Mutating a nanobody against a glutaredoxin family protein

The target is a glutaredoxin family protein: MANIQHVEGQDKGKVLIYTLSTCSWCKKTKRLLKDLKVAYDYIDVDLEDMEEQDRLELIIMKFNPRASFPTIVINDTESINGYKPREIKERFK

The starting nanobody, numbered sequentially rather than by an antibody scheme: EVQLVESGGGVVQPGGSLRLSCAASGFTVRSYTMSWVRQAPGKGPEWVSRITSKDGDTYYADSVKGRFTISRDNSKNTLYLQMNSLRPEDTALYYCARWEFVKQIYDSSSQGTLVTVSS

Modelled complex:
Amino acid sequence: MANIQHVEGQDKGKVLIYTLSTCSWCKKTKRLLKDLKVAYDYIDVDLEDMEEQDRLELIIMKFNPRASFPTIVINDTESINGYKPREIKERFK
Amino acid sequence: EVQLVESGGGVVQPGGSLRLSCAASGFTVRSYTMSWVRQAPGKGPEWVSRITSKDGDTYYADSVKGRFTISRDNSKNTLYLQMNSLRPEDTALYYCARWEFVKQIYDSSSQGTLVTVSS
Repeated sequence: MANIQHVEGQDKGKVLIYTLSTCSWCKKTKRLLKDLKVAYDYIDVDLEDMEEQDRLELIIMKFNPRASFPTIVINDTESINGYKPREIKERFK
Repeated sequence: EVQLVESGGGVVQPGGSLRLSCAASGFTVRSYTMSWVRQAPGKGPEWVSRITSKDGDTYYADSVKGRFTISRDNSKNTLYLQMNSLRPEDTALYYCARWEFVKQIYDSSSQGTLVTVSS
């Protein structure tokens, strides 16, 4: 079962970020969302066990076929794939 | 010892077809997400296609979608890439790799197989 972490902020929709705990682009994305004061959840995929990592890979590929990090899923329907600060700022302004 | 051996490359005219093979040893292909990656002269690696472990769901880069088909034959422990409607921009060294999801790396120790699309 995935360990979902919550960061407080303004409710801009359901924001779930798939990250790696050691990924610099993931850290930049978390910092940007914190600076924008956006509420979000995240999962550090590398800290999950192997069975859960396999499950999360399949979920992520539905939004991001390259299976890269970070993958930001918004309202379970759209995604921003990668650290894209202009797109992120525009989406959550 | 993990080995991947690609074959099936060659010179082909635009619009032509090739089928690449990737024979695996030292591991079971079905147990891993497998990918085809290509590298054109003077460029960095470009992901082409992926087939997931077990269920065998397939994914493609936009540049090849509708023209290329990834598949595997688990009884032969072999990965395939069927390439149709080839274009000059498909010219590259093609290699197969295990995708290491959490590490975000392609695990390949192979030489690849060269595809040249030229009139």

All structures and binding effects described here are computed, not measured.

Trial 1. What happens when the binder takes D to F at position 57 and Y to F at position 59?

Prediction: The variant outperforms the starting design in silico and becomes the template, the best design so far and the base for further mutations. D57 has no stable contact, whereas F57 rests against target L58. Y59 touches target M61 and P65, and F59 keeps only M61. Binder K54 also gains a salt bridge to target D54. Covering the nonpolar L58 plausibly helps, but this trial cannot separate the two mutations.

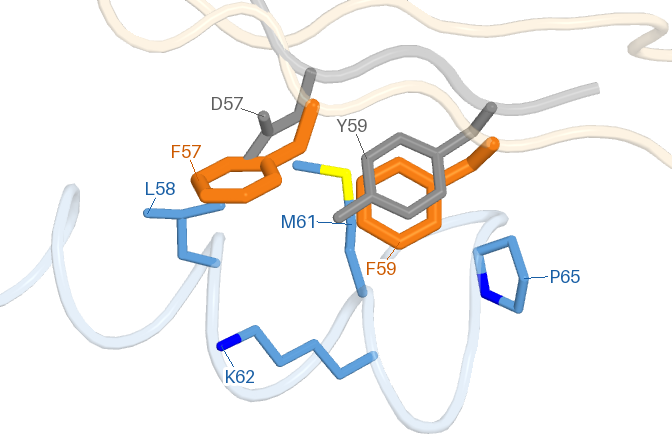
D to F at position 57 and Y to F at position 59, with old side chains gray, new ones orange, and target L58, M61, K62 and P65 blue. In every panel, a dashed line is a polar contact in that particular model; only those that persist from model to model count as bonds in the text.

Trial 2. What about F to M at position 101 with Q to Y at position 104?

Prediction: The effect is strongly negative. In the template, F101 sits against target V45, E57, A67 and F69, while Q104 hydrogen-bonds to the backbone of target A67 and touches F69. The variant cannot be placed reliably on the target. Losing the ring, the amide or both could be responsible.

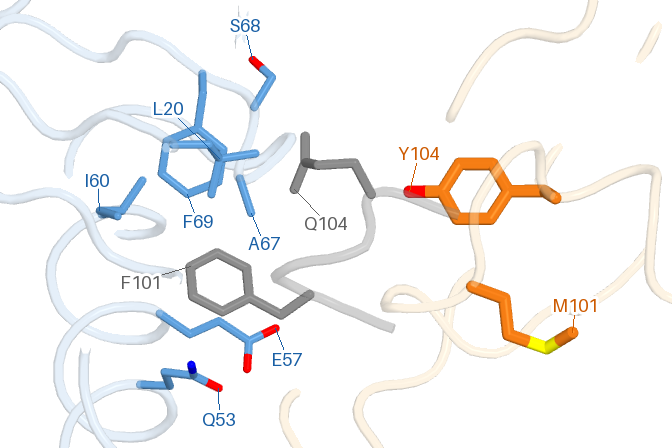
F to M at position 101 and Q to Y at position 104, overlaid on the template's pose near target E57, A67 and F69.

Trial 3. How does W to L at position 99 fare?

Prediction: It underperforms badly in silico, with no dependable binding arrangement. W99 only grazes target E57, R66 and A67, so its contacts hardly explain the loss. Its large ring may support the binder loop that carries F101.

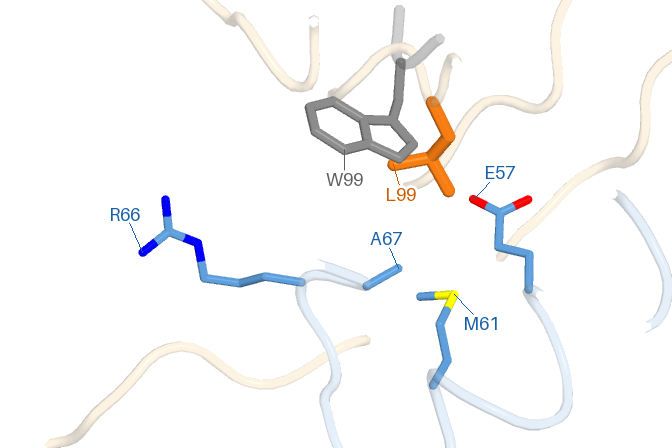
W to L at position 99, near target E57, M61, R66 and A67.

Trial 4. What does R to I at position 50 do?

Prediction: The effect is about neutral, and the template is kept. R50 lies against target M61 and R66 and hydrogen-bonds to the backbone of P65 and R66. I50 retains only the M61 contact, and binder T52 loses touch with target L58. Those hydrogen bonds appear dispensable here.

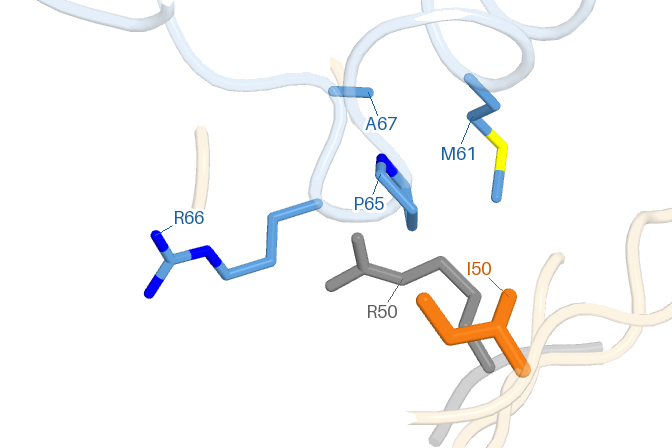
R to I at position 50, near target M61, P65 and R66.

Trial 5. What follows from R to K at position 50 with D to E at position 55?

Prediction: This pair underperforms the template in silico. K50 keeps target M61 and the backbone hydrogen bond to P65, but loses arginine's contacts with R66. E55 brushes target L58, where D55 has no lasting contact. Either mutation could carry the cost.

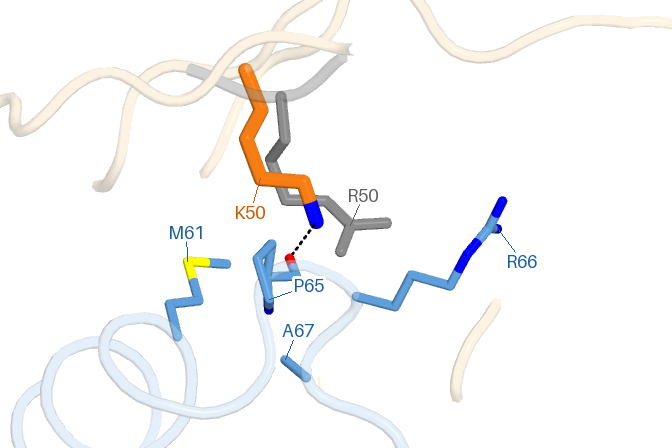
R to K at position 50, near target M61, P65 and R66.

Trial 6. What is the effect of F to N at position 101?

Prediction: It is sharply negative. The ring's contacts with target V45, E57, A67 and F69 give way to an uncertain placement of the binder. A small polar amide probably cannot fill this largely nonpolar site.

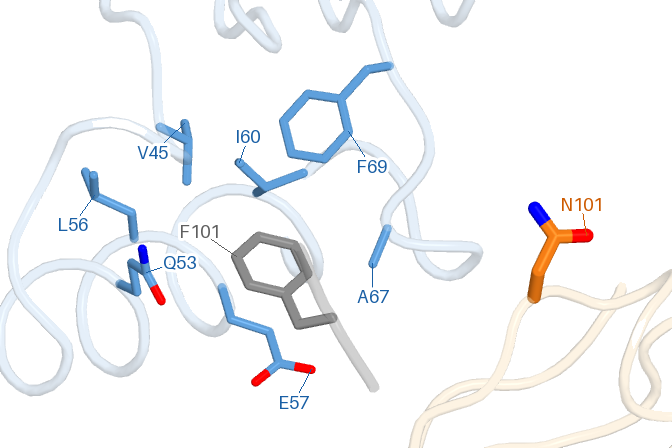
F to N at position 101, overlaid on the template's pose near target V45, E57, A67 and F69.

Trial 7. How does Q to L at position 104 compare?

Prediction: The variant underperforms by a wide margin in silico and has no convincing fit to the target. Leucine could in principle lie against target F69 as glutamine does, but its side chain cannot hydrogen-bond to the backbone of target A67. That bond may help hold the loop in place.

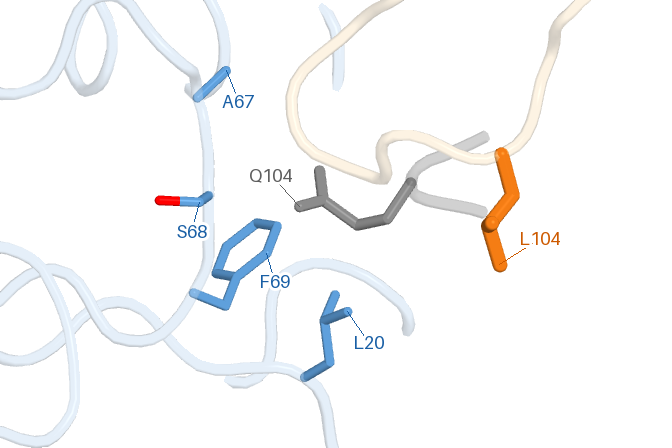
Q to L at position 104, overlaid on the template's pose near target A67, S68 and F69.

Trial 8. What happens with F to I at position 101?

Prediction: A large negative effect follows, and the binder's placement becomes unreliable. Isoleucine is nonpolar too, but short and branched. Reaching across target V45, E57, A67 and F69 seems to take the size and flat shape of phenylalanine.

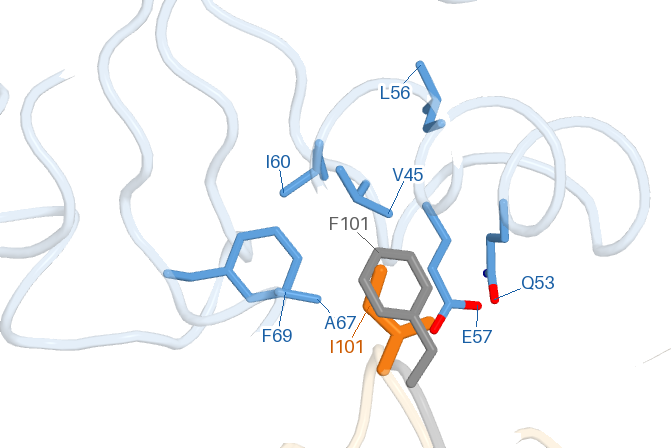
F to I at position 101, near target V45, E57, A67 and F69.

Trial 9. What about E to N at position 100?

Prediction: In silico it greatly underperforms the template, leaving no well-defined complex. E100 has no persistent target contact, so contacts do not explain this. Its charge or length might help shape the binder's loop.

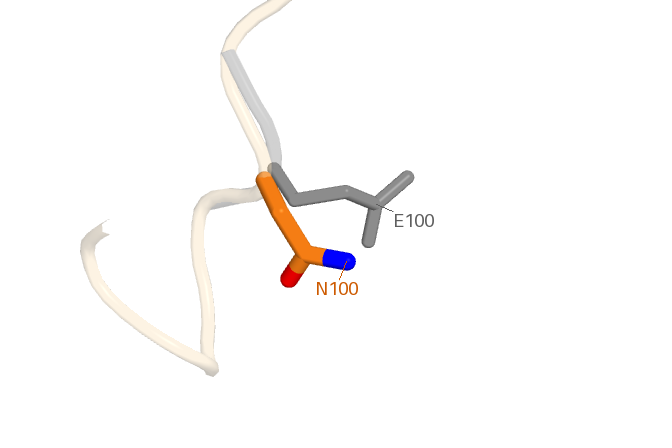
E to N at position 100, with no target residue close enough to draw.

Trial 10. What does T to S at position 52 do?

Prediction: The effect is positive, and this variant becomes the template. T52 presses against target L58 and M61, while serine, one methyl group smaller, only skims them. Lighter contact does not itself explain the gain, though less bulk may let neighbouring side chains settle more comfortably.

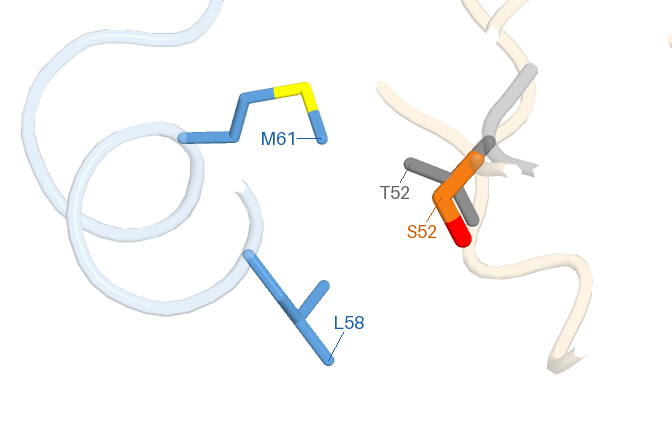
T to S at position 52, beside target L58 and M61.

Trial 11. How does T to L at position 33 fare?

Prediction: It underperforms heavily in silico. T33 hydrogen-bonds to target E57, whereas L33 lies against E57 and M61 without that bond. Covering a carboxylate while removing its polar partner is a likely source of the penalty.

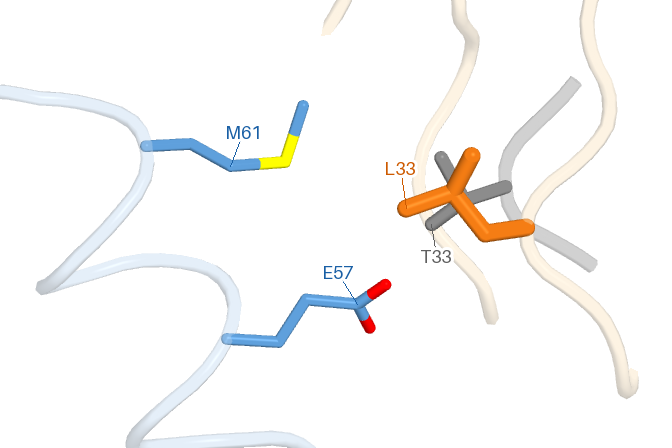
T to L at position 33, beside target E57 and M61.

Trial 12. What follows from K to I at position 54 with D to L at position 55?

Prediction: Together they have a strongly negative effect, and no trustworthy complex emerges. In the template, binder K54 forms a salt bridge with target D54, and binder D55 grazes target L58. Losing the bridge may matter, as may putting two greasy side chains where charged ones could face water.

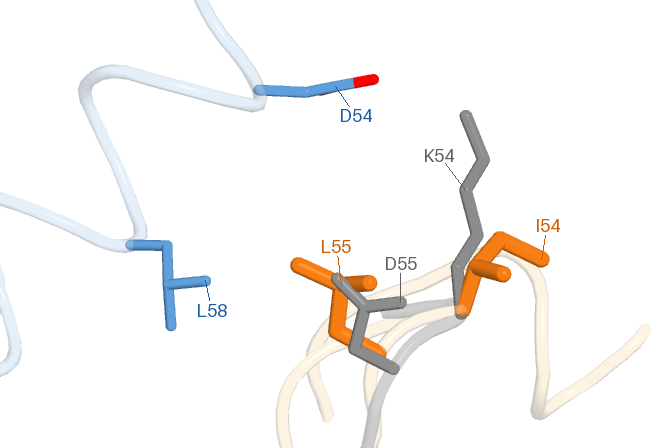
K to I at position 54 and D to L at position 55, overlaid on the template's pose near target D54 and L58.

Trial 13. What does R to I at position 50 do in the current template?

Prediction: It outperforms the template in silico and is carried forward. Arginine's contact with target M61 and its backbone hydrogen bonds to P65 and R66 are exchanged for nonpolar contact with P65. Binder S52 now settles against target M61. The same mutation is neutral in trial 4, where the only sequence difference is T52, so its benefit appears to depend on serine at that position.

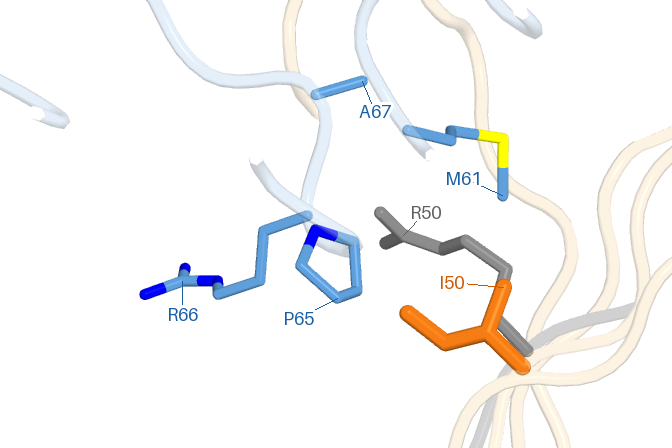
R to I at position 50, with target M61, P65, R66 and A67.

Trial 14. How does F to I at position 101 fare alongside I50 and S52?

Prediction: The effect is again severely negative, with no reliable placement. F101 now touches target Q53 and I60 as well as V45, E57, A67 and F69, and isoleucine presumably leaves much of this site unfilled.

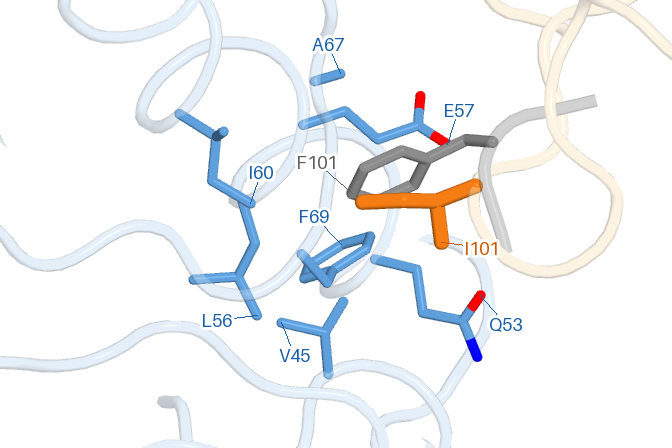
F to I at position 101, among target V45, Q53, E57, I60, A67 and F69.

Trial 15. What about S to I at position 52 with V to H at position 102?

Prediction: The variant underperforms drastically in silico, and its position on the target is uncertain. In the template, S52 touches target M61, and V102 meets target D46 and Q53. Both replacements are larger and could crowd their sites, but their effects cannot be separated.

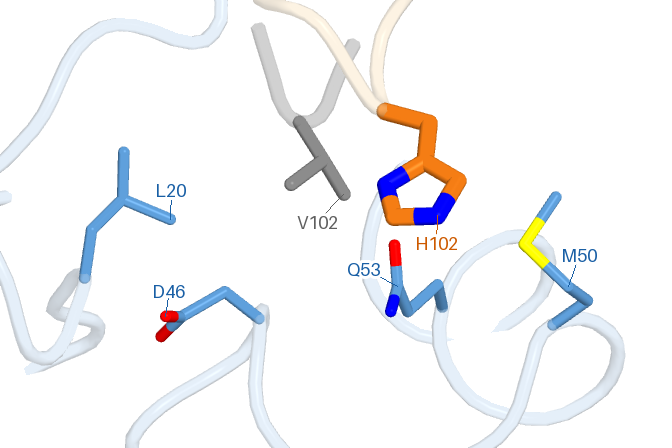
V to H at position 102, near target L20, D46, M50 and Q53.

Trial 16. What happens with T to K at position 58 and F to I at position 101?

Prediction: The effect is large and negative, with no settled binding arrangement. Binder T58 makes no regular target contact, while F101 fills the site around target V45, I60 and F69. Trial 14 shows that I101 alone suffices for such a loss, and K58 does not rescue it.

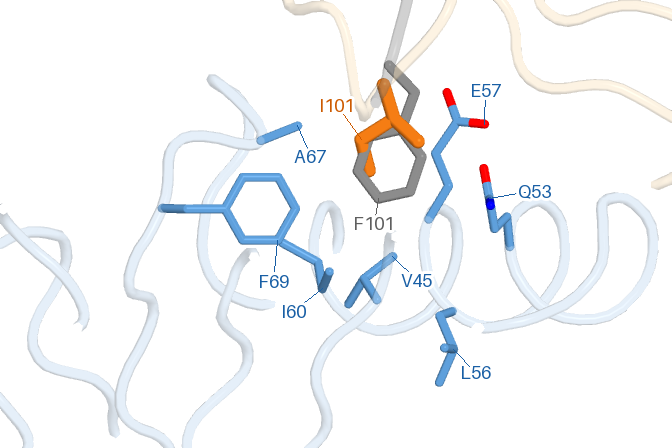
F to I at position 101, near target V45, I60, A67 and F69.

Trial 17. How does V to F at position 29 compare?

Prediction: It underperforms the template in silico. Neither side chain holds a contact with the target, yet the interface shifts. Binder F57 gains target K62, but binder W47 and I50 lose target P65, and the salt bridge to target D54 disappears. The bulky ring may act indirectly by displacing nearby loops.

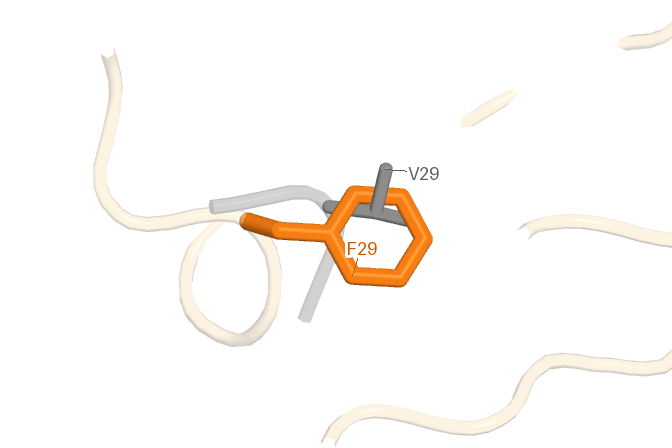
V to F at position 29, with no target residue close enough to draw.

Trial 18. What follows from I to R at position 50 with F to D at position 57?

Prediction: Restoring these starting residues has a strongly negative effect. R50 trades isoleucine's nonpolar contact with target P65 for contact with M61 and backbone hydrogen bonds to P65 and R66. D57 lets go of target L58, and binder S52 loses target M61. Trial 13 already favors isoleucine here, and the larger gap suggests that F57 contributes too.

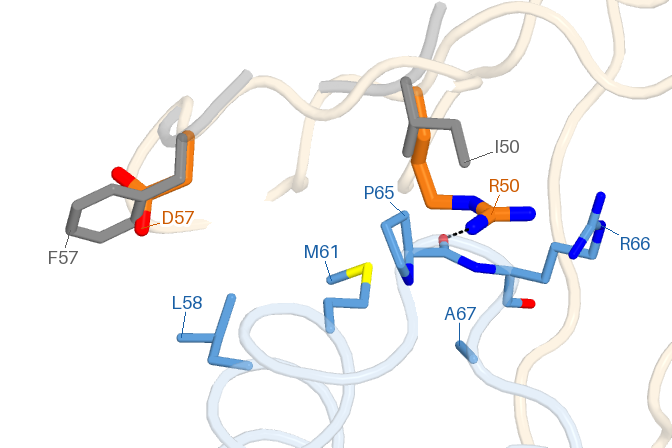
I to R at position 50 and F to D at position 57, near target L58, M61, P65 and R66.

Trial 19. What does T to K at position 33 do?

Prediction: It underperforms by a long way in silico. K33 replaces the hydrogen bond to target E57 with a salt bridge and still touches M61. However, binder I50 loses target P65, and binder F101 loses target I60. As with leucine, a larger side chain probably fits poorly, even with a complementary charge.

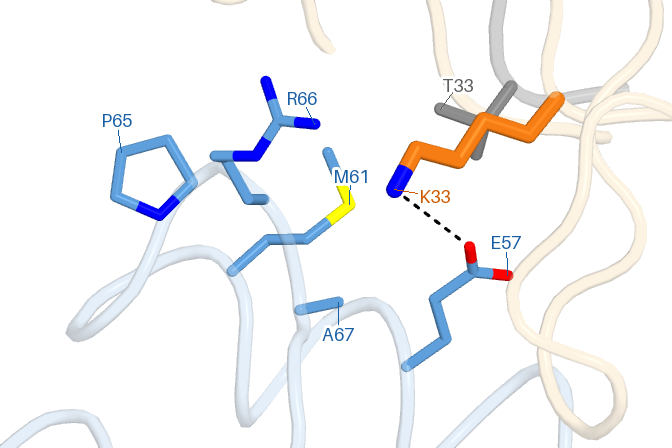
T to K at position 33, near target E57, M61 and P65.

The best design overall comes from trial 13. It carries R to I at position 50, T to S at position 52, D to F at position 57 and Y to F at position 59. It far outperforms the starting nanobody in silico, and its interface is predicted with confidence.

Its sequence: EVQLVESGGGVVQPGGSLRLSCAASGFTVRSYTMSWVRQAPGKGPEWVSIISSKDGFTFYADSVKGRFTISRDNSKNTLYLQMNSLRPEDTALYYCARWEFVKQIYDSSSQGTLVTVSS

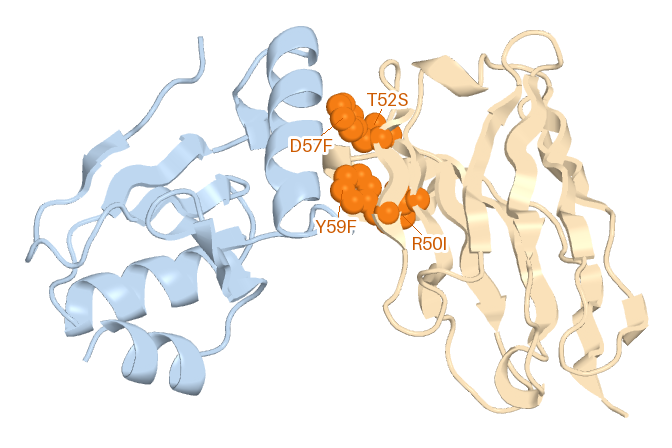
The final complex, with the target pale blue, the binder pale orange and the side chains that differ from the start as orange spheres.

What does this target want from a binder? The predictions favor phenylalanine at binder position 101, in the site lined by target V45, Q53, E57, I60, A67 and F69. They also favor glutamine at 104 to bond to the backbone of target A67, and a small polar threonine at 33 to meet target E57.

Across target L58, M61 and P65, the favored surface is mostly nonpolar, made of binder W47, I50, F57 and F59 with a small serine at 52. Binder K54 pairs with target D54, and binder V102 meets target D46 and Q53, though neither is tested alone.

The predictions argue against replacing the ring at binder position 101, removing the amide at 104, or adding bulk at 29 or 33. They also favor keeping binder W99 and E100, despite how little these touch the target.